# Side-chain swaps in a minibinder against the DnaA C-terminal domain-containing protein

Our target was the chromosomal replication initiator DnaA C-terminal domain-containing protein.

Target sequence: MNDKEKELWRVIDNVIKCCAIELQNGELSITREDVLGKSRAENLVMARCMVVEQMIHAGFSITTIATVLNRTVSAVRHLSKMSYTYISTSRVYRLATAQATLLNKDVEPICI

Starting binder sequence: MSLKEEIKELRERLKELNILEKLTKENMKKRLKKDKSPYIKEYFEKKLKFLKKVKKEVKQAISELIEEEKQQ

Predicted structure:
Amino acid sequence: MNDKEKELWRVIDNVIKCCAIELQNGELSITREDVLGKSRAENLVMARCMVVEQMIHAGFSITTIATVLNRTVSAVRHLSKMSYTYISTSRVYRLATAQATLLNKDVEPICI
Amino acid sequence: MSLKEEIKELRERLKELNILEKLTKENMKKRLKKDKSPYIKEYFEKKLKFLKKVKKEVKQAISELIEEEKQQ
């Protein structure tokens, strides 16, 4: 795996870490496979929303994000829209997002 | 939940939104130095506009609850 692919997974792993802290009471139960999967569990939906936002923040294109997440562009846009709702309504989401933003501040985008 | 508890919760939410806004502004500056594409600029401007809107709504709610508490 080249250095640019390592940066892509670094975003996902940092989100997982922050979600474990804020959404799981410190228990690491979210995996990369969970994020890529289809479960509608709210903590997993929140994690996916956060990954989408952090990848956009880092400069990844929406098509790259869709490819990484094995989802359609439309699904990625829906996750981004849901992120605004969670920012408004969820304290744990706001805290996890702040932590993830700090961890991901130096991530460089790649094209897949 | 009492008025005092509601005000406290909203103040904490405002602090969290302030943190997110600060981090978003810092990352916008950093990202735009490297990549001046209109997509990146639009993303950050939209997110900051949203955060400003939500903060304004929270501040308004706090003001209304404080006034309600005074009238009790």
């Amino acid at each position: 795996m080249n250095d640019k692919e390592k940066e892509l997974w670094r975003v996902i792993d940092n989100v997982i870490k922050c979600c474990a802290i804020e959404l799981q009471n410190g228990e690491l139960s979210i995996t990369r496979e969970d994020v890529l999967g289809k479960s509608r569990a709210e903590n997993l939906v929140m994690a996916r929303c956060m990954v989408v936002e952090q990848m956009i923040h880092a400069g990844f294109s929406i098509t790259t994000i869709a490819t990484v997440l094995n989802r359609t562009v439309s699904a990625v846009r829906h996750l981004s829209k849901m992120s605004y709702t969670y920012i408004s309504t969820s304290r744990v989401y706001r805290l996890a997002t702040a932590q993830a933003t700090l961890l991901n501040k130096d991530v460089e985008p790649i094209c897949i | 939940m009492s008025l005092k508890e509601e005000i406290k919760e909203l103040r904490e939410r405002l602090k969290e939104l302030n943190i997110l806004e600060k981090l978003t502004k810092e990352n916008m500056k950093k990202r735009l130095k490297k990549d001046k594409s209109p997509y990146i600029k639009e993303y950050f401007e939209k997110k900051l506009k949203f955060l400003k809107k939500v903060k304004k709504e929270v501040k308004q709610a706090i003001s209304e609850l404080i006034e309600e508490e005074k009238q009790q």

Every structure and every ranking here came from a prediction model, and none was measured.

## 1. Y39F and L51K

We began with two swaps in the binder's second helix, Y39F and L51K, and the variant ranked far lower than the starting design. The binder's Tyr39 had only grazed the target's Ile56 and Phe60, and its Leu51 had only grazed the target's Ile87. Afterwards, the model could not place the binder with confidence. Putting a charged lysine near a hydrophobic patch may have been costly, but we could not separate the two swaps here, so neither was kept.

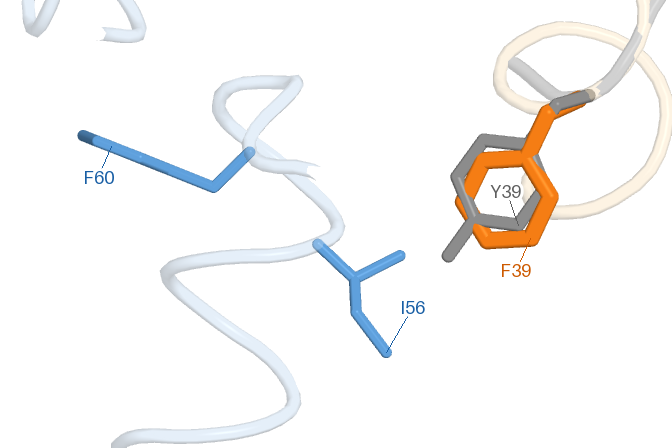
Y39F near the target's Ile56 and Phe60, overlaid on the earlier pose, with the old side chain gray, the new one orange and target residues blue. Here and below, any dashes link polar atoms that lie close in one sampled model; the discussion ignores those that don't recur across predictions.

## 2. F50V

On its own, F50V made the design rank far worse. The binder's Phe50, in the second helix, had rested against the target's Tyr84 and Ile87, and with valine no reliable binding position emerged. Valine is hydrophobic too, but it is much shorter and less comfortable in a helix. The likely lesson was that this patch needed the reach and broad face of the ring.

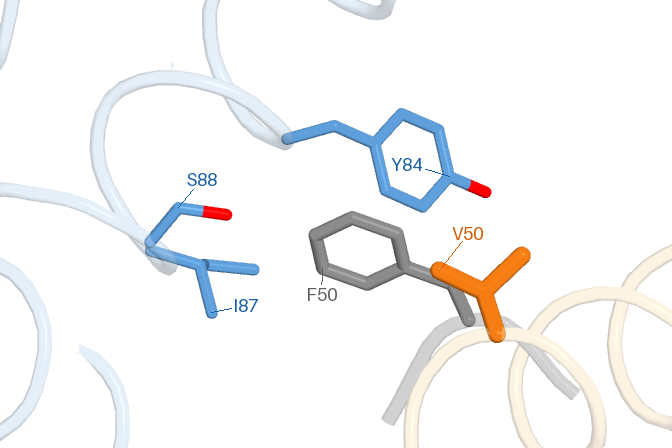
F50V overlaid on the earlier pose, with the target's Tyr84, Ile87 and Ser88.

## 3. E16L and L23Y

Moving to the first helix, we paired E16L with L23Y, and the result ranked far lower. The binder's Glu16 had formed salt bridges with the target's Arg91 and Arg94 while lying against Leu95. The binder's Leu23 had covered the target's Ala98, Thr101 and Leu102. One swap removed a charge and the other added bulk, and with the new complex too uncertain to interpret, either could have been responsible.

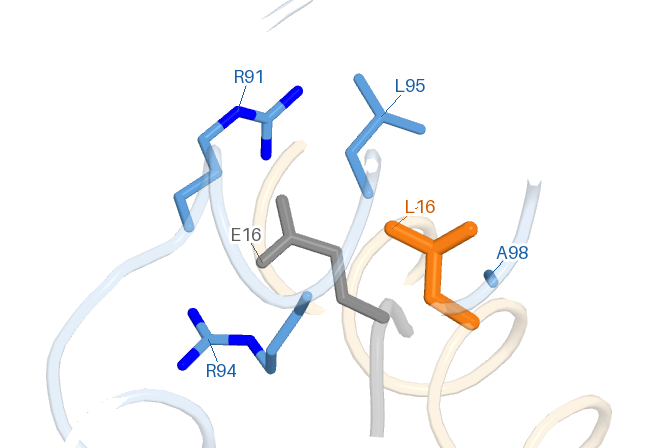
E16L beside the target's Arg91, Arg94, Leu95 and Ala98.

## 4. N27E and Y43Q

The variant carrying N27E and Y43Q ranked far worse than the best design so far, still our starting sequence. Both positions had met the target's His57, from different helices. The binder's Asn27 had hydrogen-bonded to it, while Tyr43 had leaned on the target's Ile56 and His57 and hydrogen-bonded to Glu53. The variant gave no dependable arrangement, so we could suspect a disturbance around that histidine without assigning it to one swap.

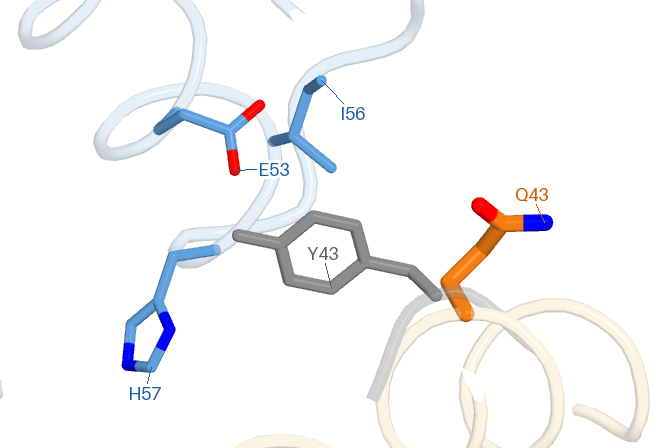
Y43Q overlaid on the earlier pose, with the target's Glu53, Ile56 and His57.

## 5. R31S

With R31S, the design ranked far lower. From the first helix, the binder's Arg31 had lain against the target's Ala58 and donated a hydrogen bond to its backbone. Serine can also donate a hydrogen bond, but it was probably too short to reach, and the model no longer settled on a position for the binder.

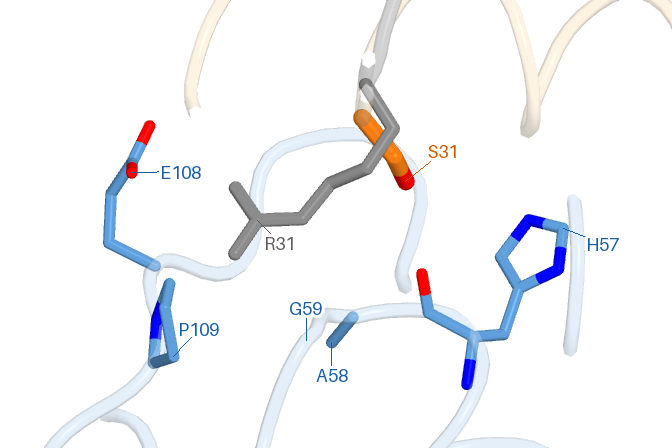
R31S overlaid on the earlier pose, with the target's His57, Ala58, Gly59, Glu108 and Pro109.

## 6. E16Y

Back at binder position 16, the single swap E16Y ranked far worse and left the docking uncertain. Tyrosine can stack against arginine, but it has no negative charge to replace the salt bridges to the target's Arg91 and Arg94. Together with the earlier leucine variant, this suggested that nonpolar surface was a poor substitute for glutamate here.

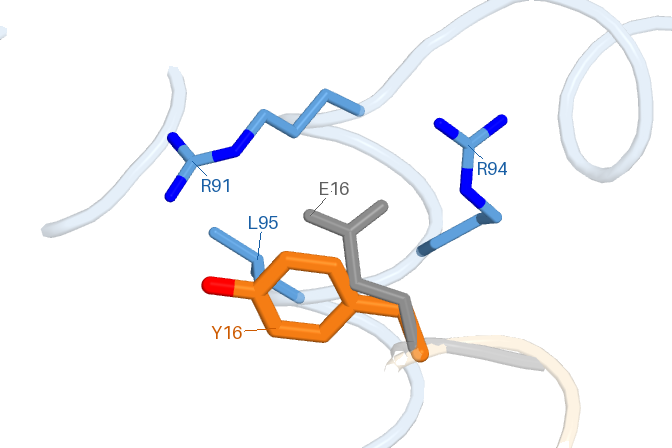
E16Y overlaid on the earlier pose, with the target's Arg91, Arg94 and Leu95.

## 7. L23Y

Taken alone, L23Y ranked about the same as the best design so far. The tyrosine covered the target's Ala98, Thr101 and Leu102 just as leucine had, while the binder's Leu20 traded contact with the target's Arg94 for Ile87. So there was room for a ring, though no evident benefit, and leucine stayed. That made E16L the likelier cause of the drop in variant 3.

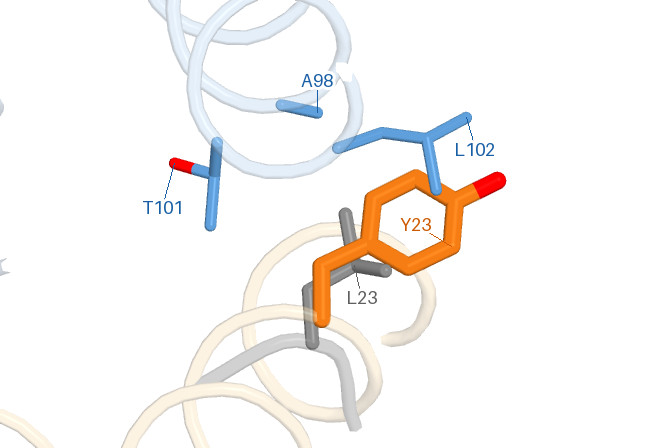
L23Y beside the target's Ala98, Thr101 and Leu102.

## 8. K30R

The swap K30R, in the first helix, ranked higher and gave us a new best design so far. The binder's Lys30 had made a salt bridge with the target's Asp106 and a hydrogen bond to the backbone of Lys105, both in a loop. Arginine kept the positive charge but only brushed the target's Lys105. The contacts therefore did not explain the gain, although they suggested that the original bonds were dispensable.

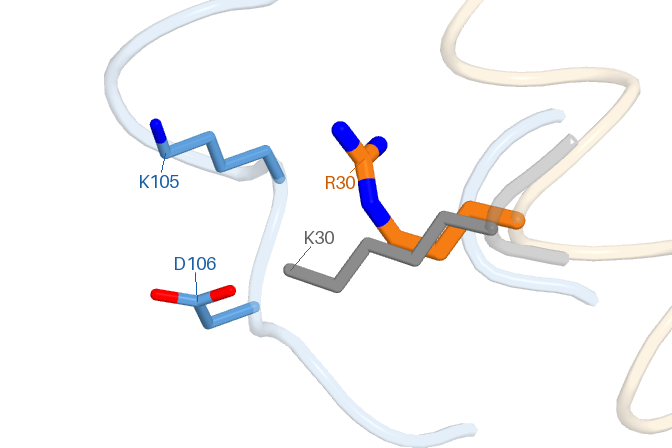
K30R near the target's Lys105 and Asp106.

## 9. E12R and E16D

Combining E12R and E16D in the first helix produced a variant that ranked far lower. The binder's Glu12 had been just within reach of the target's Arg91, and the new arginine pressed against it, positive charge beside positive charge. The binder's Asp16 kept both salt bridges but, being one carbon shorter, lost its close fit against the target's Arg91 and Leu95. Repulsion, reduced packing or both could have been at work. Keeping the salt bridges was not enough for this pair.

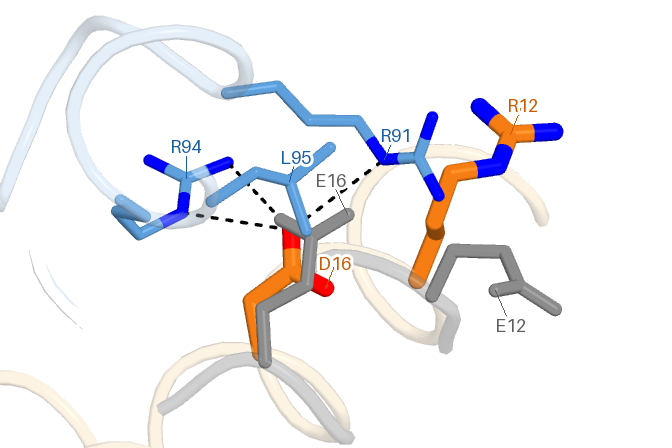
E16D and E12R with the target's Arg91, Arg94 and Leu95.

## 10. Y39F and I40L

Next came Y39F with its neighbor I40L, and this variant ranked better, so both swaps were carried forward. Binder position 39 had no consistent contact with the target before or after, and position 40 skimmed the target's Ile56 either way. Leucine suits a helix better than isoleucine does, which may have helped, but the contacts gave no answer and neither swap could take sole credit. Since Y39F was tolerated here, L51K became the stronger suspect in variant 1.

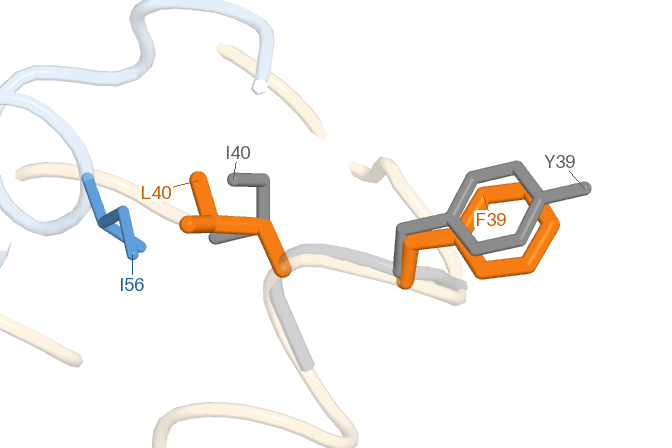
Y39F and I40L with the target's Ile56.

## 11. Q71S

Near the binder's C-terminus, Q71S left the ranking essentially unchanged. Neither glutamine nor serine made lasting contact with the target, so exchanging one polar side chain for another had little to act on. We kept the glutamine.

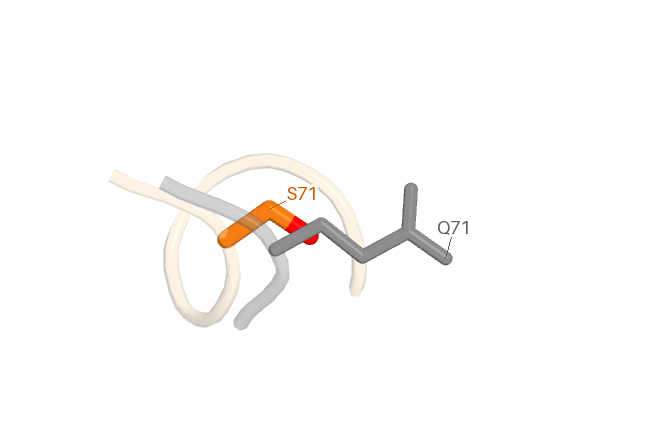
Q71S, with no target residue close enough to be drawn.

## 12. N27A

The design ranked higher with N27A, and this became the best design so far. The binder's Asn27 had hydrogen-bonded to the target's His57, whereas alanine made only slight contact with it. The binder's Arg31 also lost a hydrogen bond to the backbone of the target's Val107. Why would losing bonds help? The contacts did not say, but alanine strongly favors a helix, and a small side chain may have left the histidine more room.

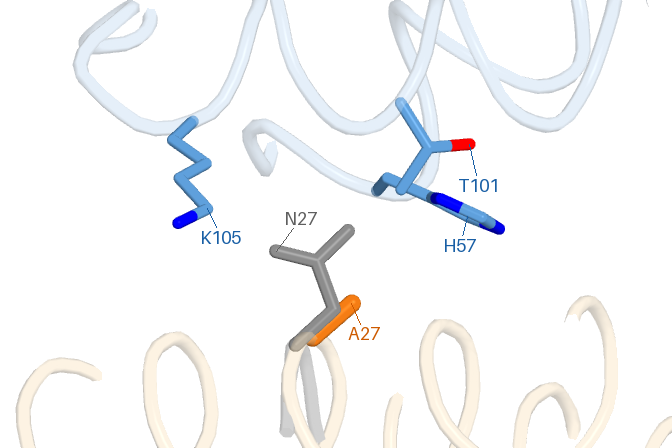
N27A with the target's His57, Thr101 and Lys105.

## 13. R13D

Reversing a charge in the first helix with R13D ranked far worse. The binder's Arg13 had lain against the target's Arg94 despite their like charges. Aspartate formed salt bridges with the target's Arg91 and Arg94, and the binder's Glu9 gained a backbone hydrogen bond to Arg91. These apparently favorable contacts did not account for the result. Aspartate may have weakened the helix, or the original arginine may have supplied useful stacking.

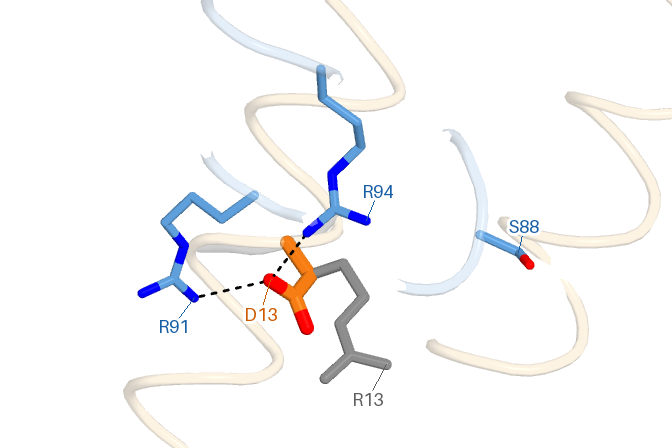
R13D with the target's Ser88, Arg91 and Arg94.

## 14. Y43Q

This time Y43Q came alone, and it ranked lower than the best design so far. The binder's Tyr43 had nestled against the target's Glu53, Ile56 and His57, hydrogen-bonding to the glutamate and the histidine. Glutamine retained only the Ile56 contact. The binder's Leu40 picked up the target's His57, while its Arg31 left Ala58 and Glu108 for the backbone of Asn104 and Val107. Tyrosine's combination of ring and hydroxyl seemed hard to replace, and we kept it.

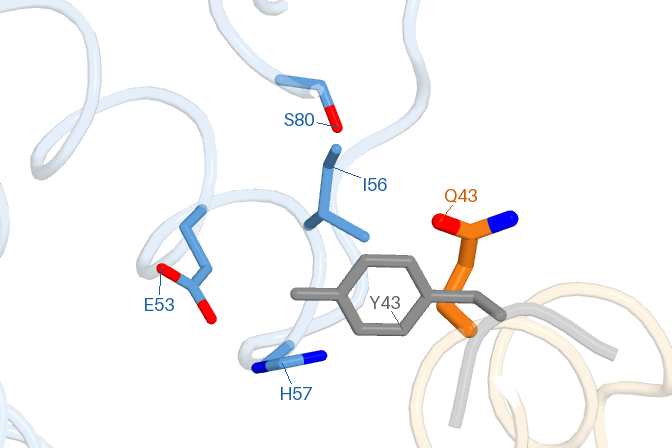
Y43Q with the target's Glu53, Ile56, His57 and Ser80.

## 15. E69D

With E69D, the variant ranked about level with the best design so far. This position, late in the binder's second helix, did not engage the target with either side chain. Shortening an acid there made no clear difference, and the swap was not retained.

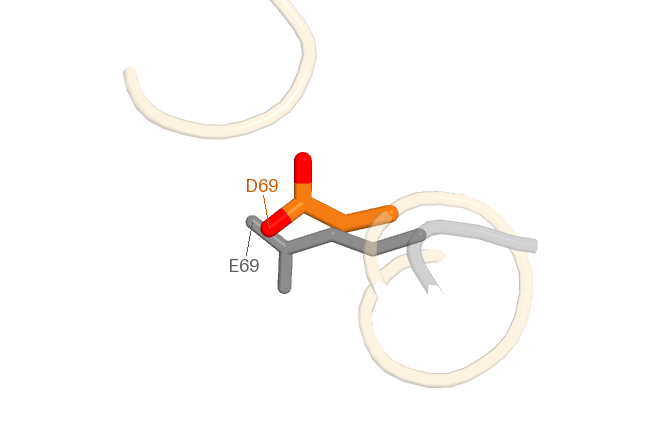
E69D, with no target residue close enough to be drawn.

## 16. E68I

One position earlier, E68I also ranked about the same. Replacing a charge with a hydrophobic group was a bigger chemical change, but neither residue had a persistent contact with the target, which probably explained the indifference. The glutamate stayed.

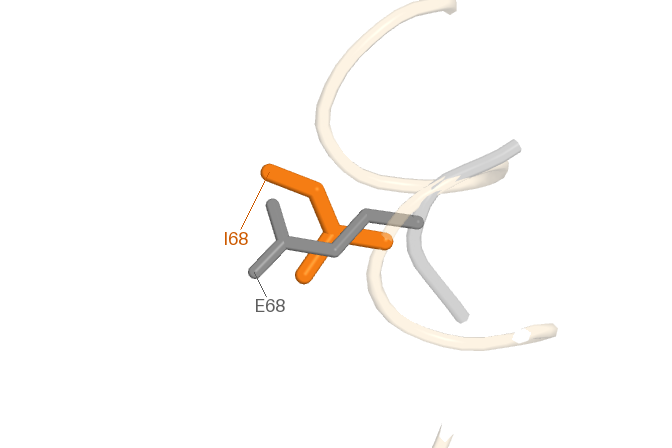
E68I, with no target residue close enough to be drawn.

## The final design

The best design overall came from variant 12 and carried N27A, K30R, Y39F and I40L. It ranked far better than the start, with a confidently predicted interface.

Final binder sequence: MSLKEEIKELRERLKELNILEKLTKEAMKRRLKKDKSPFLKEYFEKKLKFLKKVKKEVKQAISELIEEEKQQ

In this model, the binder's Arg30 lay against the target's Lys105, Phe39 against Ile62, and Leu40 against Ile56. The binder's Lys47 also formed a salt bridge with the target's Glu53 and a hydrogen bond to His57.

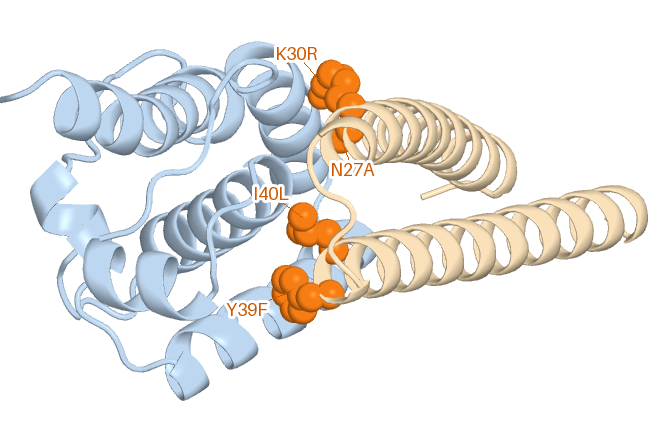
The whole final complex, with the target pale blue, the binder pale orange and the side chains that differ from the start as orange spheres.

## What this target wants from a binder

On the binder's first helix, the predictions favored glutamate at 16, bridging the target's Arg91 and Arg94, with arginine retained at 13. Leucines at 17, 20 and 23 covered the target helix from Arg94 to Leu102, although only position 23 was varied, and it accepted tyrosine too. Further along, they favored a small alanine at 27, arginine at 30, and a long arginine at 31 to reach the target's Ala58 and Glu108.

On the second helix, they favored tyrosine at 43 against the target's Glu53, Ile56 and His57, and a large hydrophobic ring at 50 against Tyr84 and Ile87. Phenylalanine at 39 and leucine at 40 helped as a pair, while swaps at 68, 69 and 71 made little difference.

The predictions argued against shrinking binder positions 31, 43 or 50, removing the charge at 16, or putting aspartate at 13. Positive charges at 12 and 51 were suspect, though never tested alone. Above all, extra polar contacts were no guarantee of better predicted binding: two swaps that gave up bonds ranked higher, while one that added salt bridges ranked far lower.